The target is a BolA family protein from Methylotenera, or possibly one domain of it. The site we care about combines a helical face with the edge of a neighbouring strand, and our binder is a helical miniprotein of 90 residues. Every structure and binding effect you will meet here is computed, and none is measured.

Here is the target: MLSAQQLETYITQNLACDYIKVLGDDGTHFEAVIVSPEFVGKTMIKQHQLVYAALGDRMRAEIHALSMRTLTPEAWLKLQGGN

And here is the starting binder: MKRISFREAVLLDRRIDREAEREYGDDPERVIDEALERVYEYLVERGYDPENVRRELNALLNKMALYGRGGSPEELEEAKRRVYEEAESQ

In silico complex, binder last:
């Protein structure tokens, strides 16, 4: 059974992350927040594509749905009320 | 504050996407990104709840990225068409 922790591992193996949190309720539907410096200067679509590339064939075979929010480190700090 | 549904957000995005496409040509990555930003600004300026708008636009982005996960311009154009057609049929 695919777990949220396994997804975090798969993503971080191929994408540098300042923060990642994946939640899953049934092993096929997941929500994620992913913060990466690799997203800087990239379109939102490209940011999502980088995550899908990090997951590779797992998106086709194992993940029925992944709802994700991709953020640069600067955007993440703003959400936390950055000092 | 006003709230927008997913269907309403998608249909507004379709309208704004057509406008952005005329400005930026055949770069669907940029057109998608620009249209989403403009939809957000348009709605927030008119008193819509920014968090509600962000969530609906993020859901739209997730669908486009999933349908167009191959990443080619052709796949992104098909992803847009599929998302817009689904919203119209509801």
């Amino acid at each position: 059974m695919l777990s949220a922790q396994q997804l975090e591992t798969y993503i971080t193996q191929n994408l540098a992350c300042d923060y990642i949190k994946v939640l899953g309720d049934d092993g096929t539907h997941f929500e994620a927040v992913i913060v990466s410096p690799e997203f800087v200067g990239k379109t939102m679509i490209k940011q999502h594509q980088l995550v899908y590339a990090a997951l590779g064939d797992r998106m086709r075979a194992e993940i029925h749905a992944l709802s994700m929010r991709t953020l640069t480190p600067e955007a993440w700090l703003k959400l936390q009320g950055g000092n | 504050m006003k709230r927008i549904s997913f269907r309403e957000a998608v249909l507004l995005d379709r309208r704004i996407d057509r406008e952005a496409e005329r400005e930026y040509g055949d770069d669907p990555e940029r057109v998608i990104d620009e249209a989403l930003e403009r939809v957000y600004e348009y709605l927030v300026e008119r008193g819509y709840d920014p968090e509600n708008v962000r969530r609906e636009l993020n859901a739209l982005l997730n669908k486009m990225a999933l349908y167009g996960r191959g990443g080619s311009p052709e796949e992104l154009e098909e992803a847009k068409r599929r998302v817009y057609e689904e919203a119209e049929s509801q």

At the outset, the binder's second helix lies against the target's Thr43, Met44 and Ile45. Its third helix runs past the target's His48 and Tyr52 to the strand carrying Met68. Each mutant is made from the best design so far, the incumbent, and compared with it.

## R54P+L61V+N62M

After R54P+L61V+N62M, predicted affinity is far lower, and no reliable bound arrangement emerges. The binder's Arg54 lay against the target's Arg69, Leu61 against Met44, Ile45 and His48, and Asn62 hydrogen-bonded to the Met68 backbone. Proline may disrupt the third helix, and methionine lacks asparagine's amide, but we cannot separate their effects.

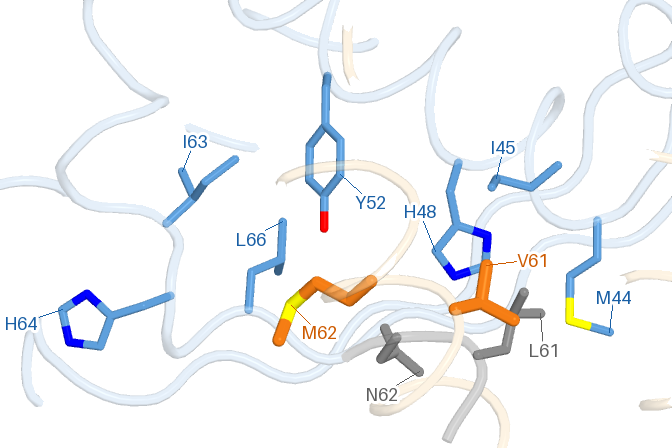
N62M and L61V near the target's Met44, Ile45 and His48, with old side chains gray, new ones orange and target residues blue. In every panel, a dashed line is a polar contact in that particular model; the text counts only contacts that most of the models share.

## R30K+E45S

At first look, R30K+E45S seems to help predicted binding, and it becomes the incumbent. Neither position, both in the second helix, steadily touches the target before or after. Elsewhere, the binder's Glu29 settles against the target's Thr43, and its Arg69 leaves the like-charged target Arg60. Any benefit is presumably indirect.

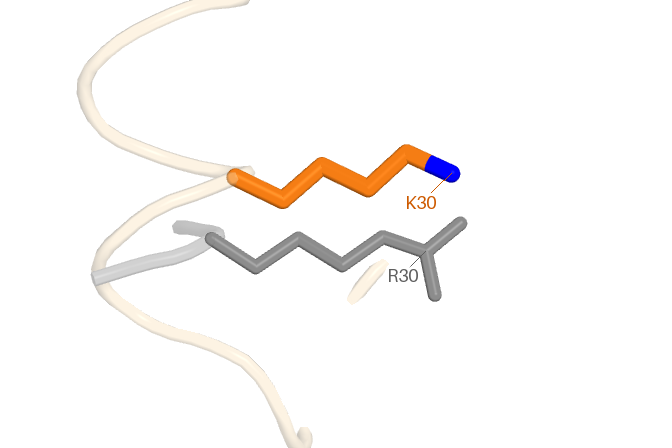
R30K, with no target residue near enough to draw.

## A65P

With A65P, the modelled interface is likely much worse than the incumbent's. The binder's Ala65, in the third helix, nestled against the target's His48 and Tyr52; now the binder cannot be placed with confidence. Proline cannot donate a backbone hydrogen bond, so it probably distorts this helix.

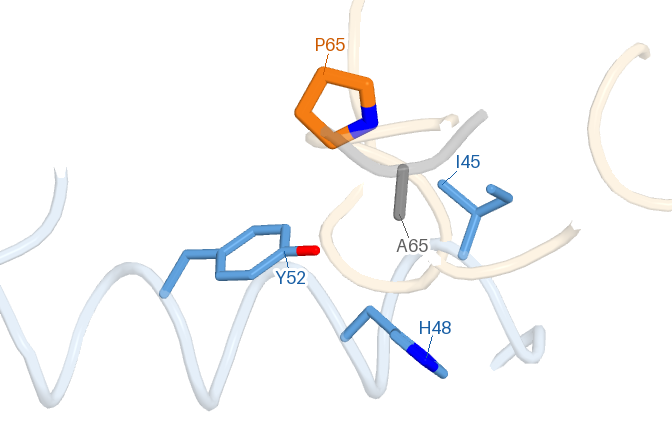
A65P laid onto the earlier pose, beside the target's Ile45, His48 and Tyr52.

## A65M

A65M greatly weakens predicted binding. Methionine keeps alanine's contacts and reaches the target's Ile45 and Gln49 too. But the binder's Glu29 loses its hydrogen bond to Thr43, and Asp33 its bond to the Met44 backbone, each finding another partner. The extra bulk apparently nudges the binder out of place.

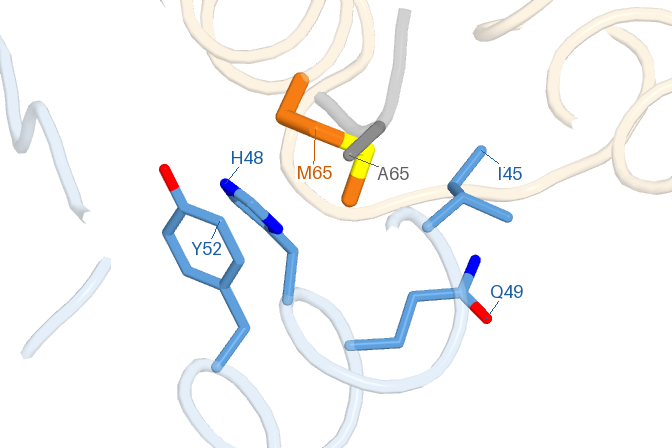
A65M among the target's Ile45, His48, Gln49 and Tyr52.

## N58Y+L66A

According to the prediction, N58Y+L66A makes the binder much worse at holding the target. Tyr58 leans on the target's His48 and Arg69 but gives up asparagine's hydrogen bond to the Met68 backbone, and the binder's Asn62 loses its own. Shortening the binder's Leu66 also forfeits contact with the target's Ile63. Either loss could matter.

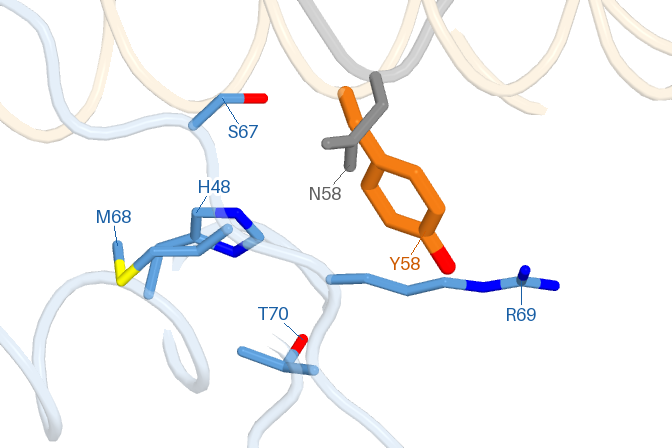
N58Y near the target's His48, Met68 and Arg69.

## E29D+L61H+N62G

After E29D+L61H+N62G, computed affinity falls sharply. The shorter Asp29 keeps a salt bridge to the target's Lys46 but loses the hydrogen bond to Thr43. His61 brings a polar ring against the greasy target residues Met44 and Ile45, where leucine sat. Gly62, with no side chain, drops the bond to Met68. All three are plausible costs.

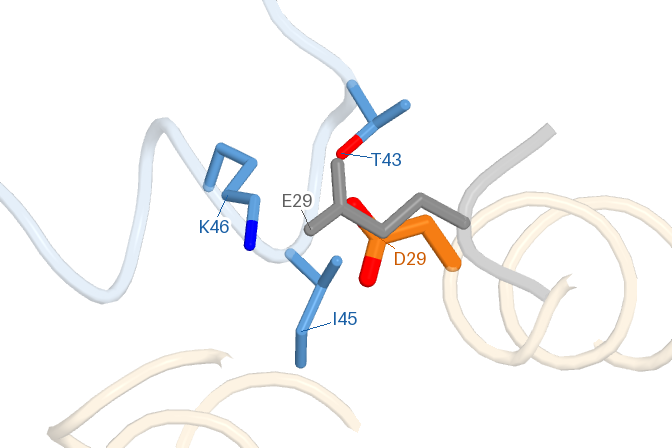
E29D beside the target's Thr43, Ile45 and Lys46.

## D33E+R54Y+L66Y

A quick reading of D33E+R54Y+L66Y is that it badly hurts predicted binding. Glu33 keeps aspartate's contacts with the target's Thr43 and Met44. Tyr54 replaces a like-charge pairing with a hydrogen bond to the target's Arg69, while Tyr66 touches Tyr52 instead of Ile63. These reasonable-looking contacts do not explain the drop.

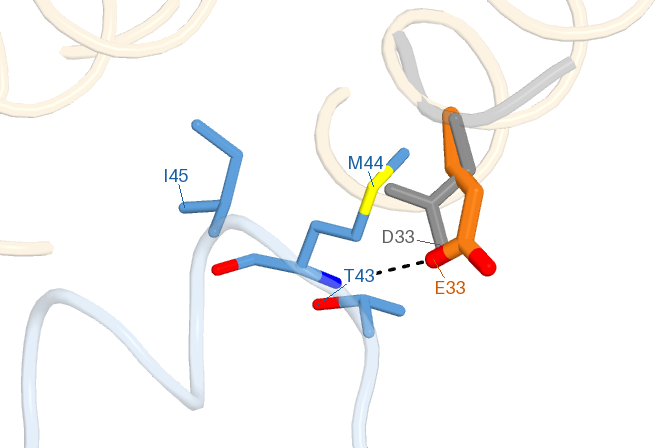
D33E beside the target's Thr43, Met44 and Ile45.

## D33N

For D33N, the predicted interface is likely poorer than the incumbent's. Asparagine still hydrogen-bonds to the target's Met44 backbone but no longer rests against that residue. Met44 begins a helix, where exposed backbone NH groups welcome a negative charge, so a neutral amide may be a weaker partner.

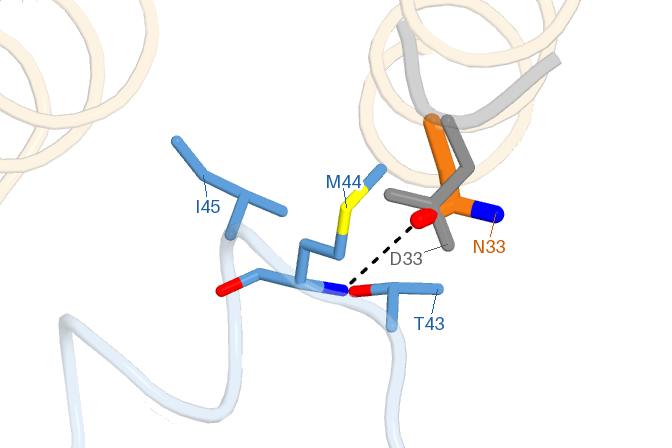
D33N next to the target's Thr43, Met44 and Ile45.

## L76E

L76E weakens binding in the model. The binder's Leu76, in the fourth helix, covered the target's Ile45, whereas glutamate hydrogen-bonds to Gln49 instead. That bond and some new contacts elsewhere apparently do not repay the loss of a well-fitted hydrophobic contact.

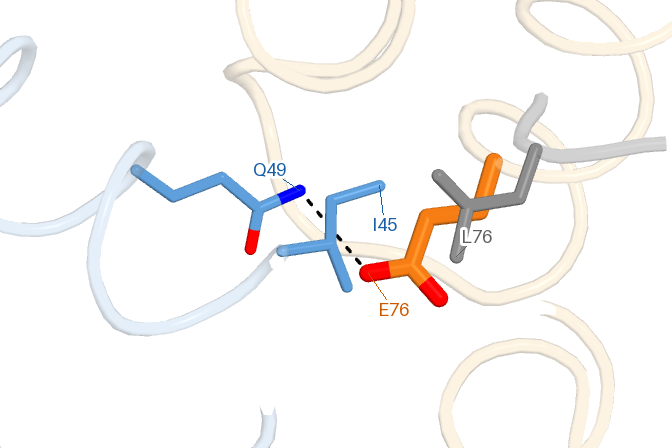
L76E near the target's Ile45 and Gln49.

## I32W+N62S+G71T

The prediction has I32W+N62S+G71T holding the target less well. Trp32 stays on the target's Ile45, as isoleucine did, and Thr71, in a loop, meets Lys46. Ser62 bonds to the target's His48 and Leu66 backbone instead of Met68. The binder's Leu76 also leaves Ile45, so the gains may come at the expense of the original fit.

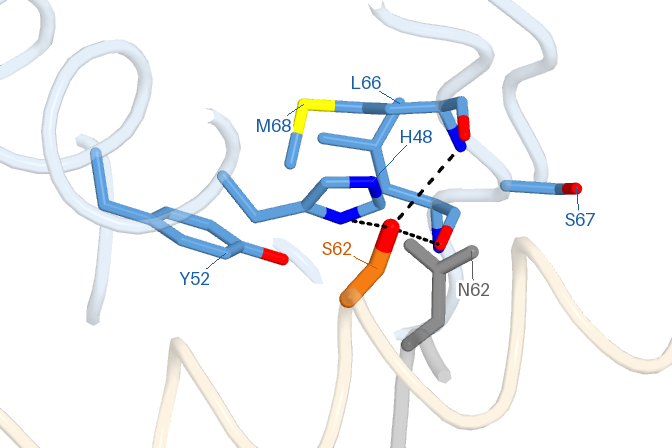
N62S near the target's His48, Leu66 and Met68.

## D33E

After D33E alone, expected affinity is lower. Contacts with the target's Thr43 and Met44 persist, including the backbone hydrogen bond, so they offer no explanation. Alongside D33N, this suggests that both aspartate's charge and its short reach matter. The loss is smaller than with D33E+R54Y+L66Y, implying that at least one tyrosine added to that cost.

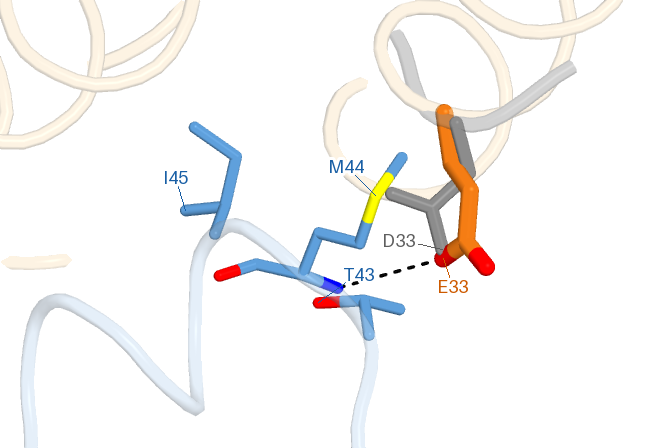
D33E with the target's Thr43, Met44 and Ile45.

## R54N+L61Y+N62S

On a quick pass, R54N+L61Y+N62S seems to hurt computed binding severely. Asn54 only grazes the target's Arg69, Tyr61 keeps leucine's partners, and Ser62 adds hydrogen bonds. Yet the binder's Asp33 and Leu36 stop packing against the target's Met44, and Asn58 loses its bond to Met68. Perhaps the larger tyrosine crowds the interface, though this mutant cannot isolate it.

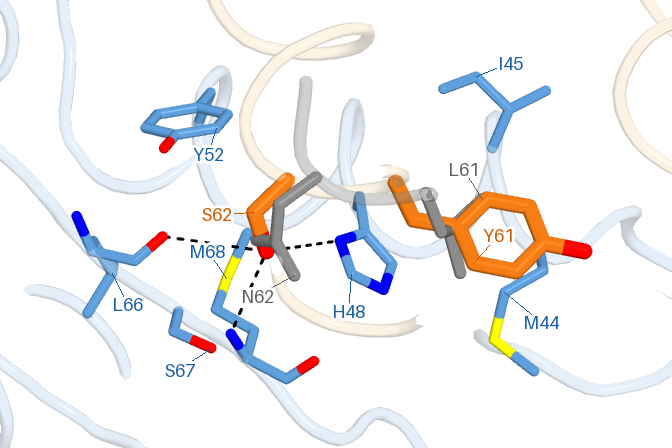
N62S and L61Y near the target's Met44, His48, Leu66 and Met68.

## V39A

With V39A, the modelled interface is likely better, and this mutant takes over as incumbent. Neither valine nor alanine at this second-helix position steadily contacts the target. Alanine favors helices, which might help, but the contacts do not explain the gain. The binder's Arg69 even returns to the vicinity of the target's Arg60.

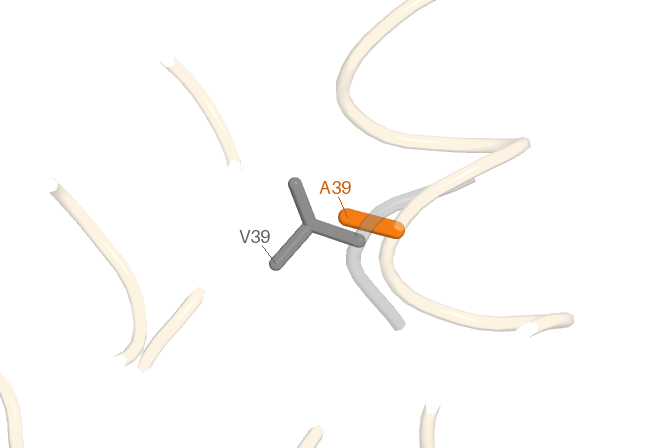
V39A, with no target residue close enough to show.

## N62L+A65F+L76F

N62L+A65F+L76F drastically weakens predicted binding, leaving no trustworthy docked structure. Leu62 cannot supply asparagine's hydrogen bond to the target's Met68, and phenylalanines replace smaller side chains facing His48 and Ile45. Crowding at position 65 would echo A65M, but any of the three could contribute.

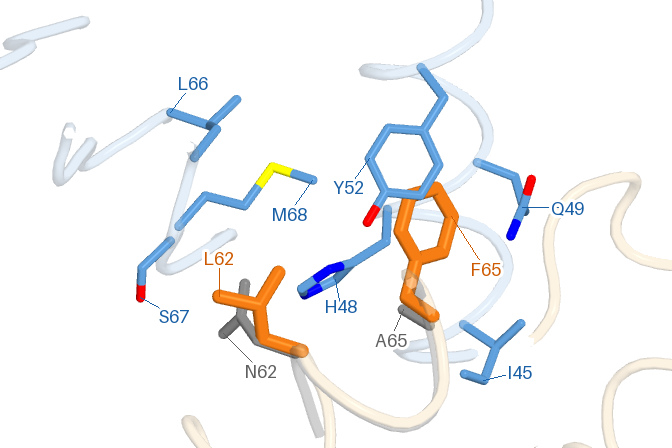
N62L and A65F laid onto the earlier pose, near the target's His48, Tyr52 and Met68.

## P73S

By the prediction, P73S leaves the binder far worse at holding the target. Neither residue at this fourth-helix position makes steady target contact. Elsewhere, the binder's Asn62 slips off the target's Ser67, and its Arg69 off Tyr52, while other contacts form. Proline's rigidity may help set the binder's shape, but that is only an inference.

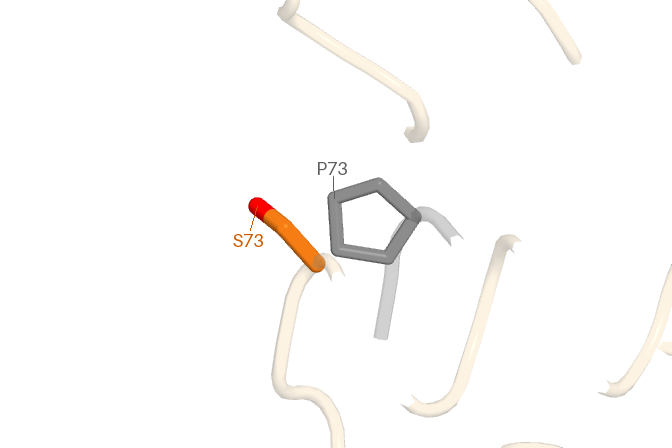
P73S, with no target residue within drawing range.

## V10A+M64I+A65S

After V10A+M64I+A65S, predicted affinity is higher, and all three mutations carry forward. Position 10, in the first helix, stays clear of the target, and Ile64 now just brushes the target's Ile45, which the binder's Leu61 leaves. Ser65 keeps alanine's contact with the target's His48 and adds a hydrogen bond. A small polar group seems well suited here, though we cannot credit it alone.

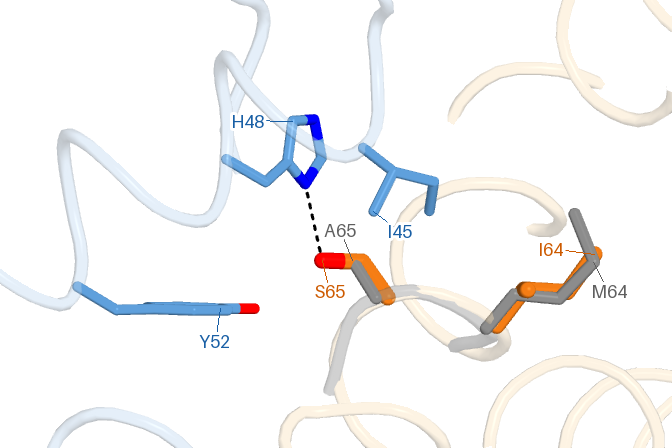
A65S and M64I beside the target's Ile45, His48 and Tyr52.

## E29W+R54Y+L66N

At a glance, E29W+R54Y+L66N seems very damaging to predicted binding, and the binder shifts position. Trp29 retains contact with the target's Ile45 but loses glutamate's bonds to Thr43 and Lys46. Tyr54 reaches Met44 and the Thr70 backbone, while Asn66 trades the target's Ile63 and His64 for Ala65 and the Leu66 backbone. The binder's Asp33 and Leu36 release Met44, which may be part of the cost.

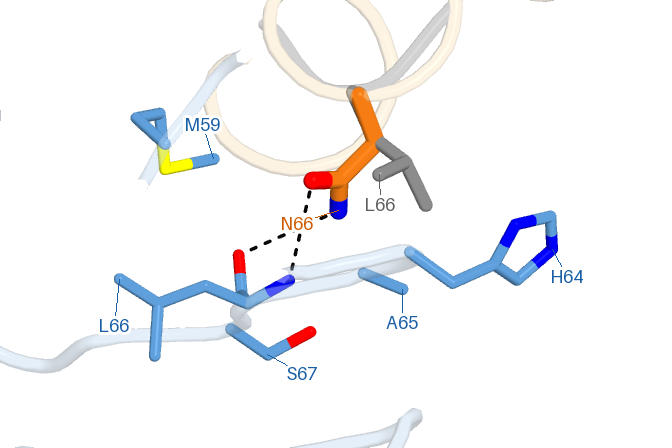
L66N near the target's His64, Ala65 and Leu66, with the old binder laid onto the new pose.

## L76F

For L76F, the computed interface is likely worse than the incumbent's. Phenylalanine rests on the target's Ile45 just as leucine did, so the contacts alone give no reason. Taken with L76E, the result suggests a need for leucine's shape as well as its hydrophobicity.

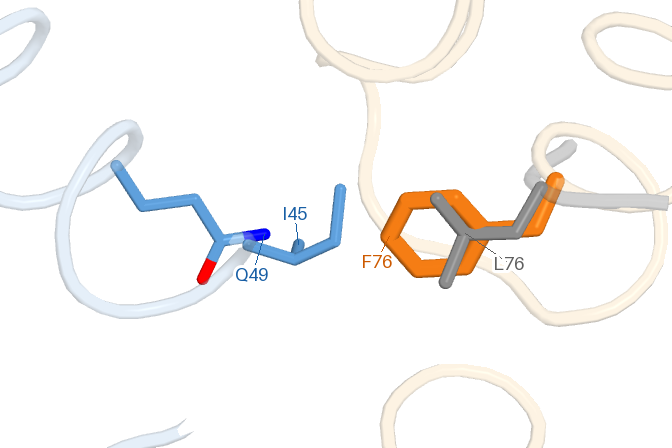
L76F beside the target's Ile45 and Gln49.

## What the target wants

The best design overall carries V10A+R30K+V39A+E45S+M64I+A65S. It is predicted to bind far better than the start, with a confidently modelled interface.

Here is its sequence: MKRISFREAALLDRRIDREAEREYGDDPEKVIDEALERAYEYLVSRGYDPENVRRELNALLNKISLYGRGGSPEELEEAKRRVYEEAESQ

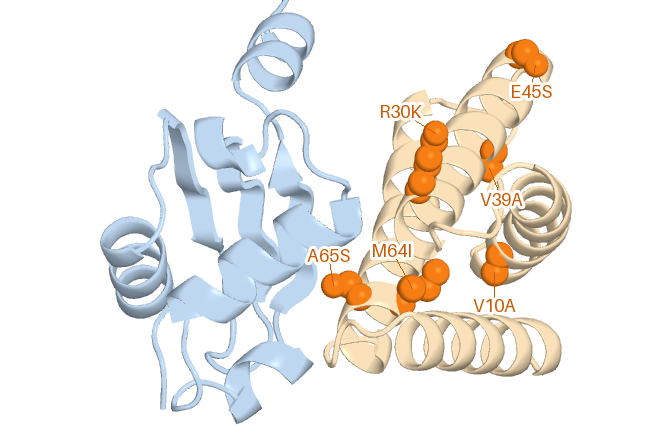
The final complex, with the target pale blue, the binder pale orange and side chains changed from the start as orange spheres.

The predictions favor acids at the start of the target's helix: the binder's Glu29 for Thr43 and Lys46, and specifically aspartate at 33 for the Met44 backbone. They favor aliphatic cover nearby, with the binder's Leu36 and Leu61 on Met44, and Ile32 and Leu76 on Ile45.

Along the target's strand, the preferred design keeps Asn58 and Asn62 bonded to the Met68 backbone. Its Leu66 meets the target's Ile63 and His64, its Arg54 the target's Arg69, and its own Arg69 the target's Tyr52. Where these were mutated, other changes came too, so their individual worth is less certain. Facing the target's His48, binder position 65 does best with a small residue, serine or alanine.

The predictions argue against proline in the third helix, bulk at 65, a charge or aromatic ring at 76, and replacing the binder's Pro73 with serine. Extra contacts repeatedly fail to improve predicted binding, while positions that never steadily touch the target can move it either way.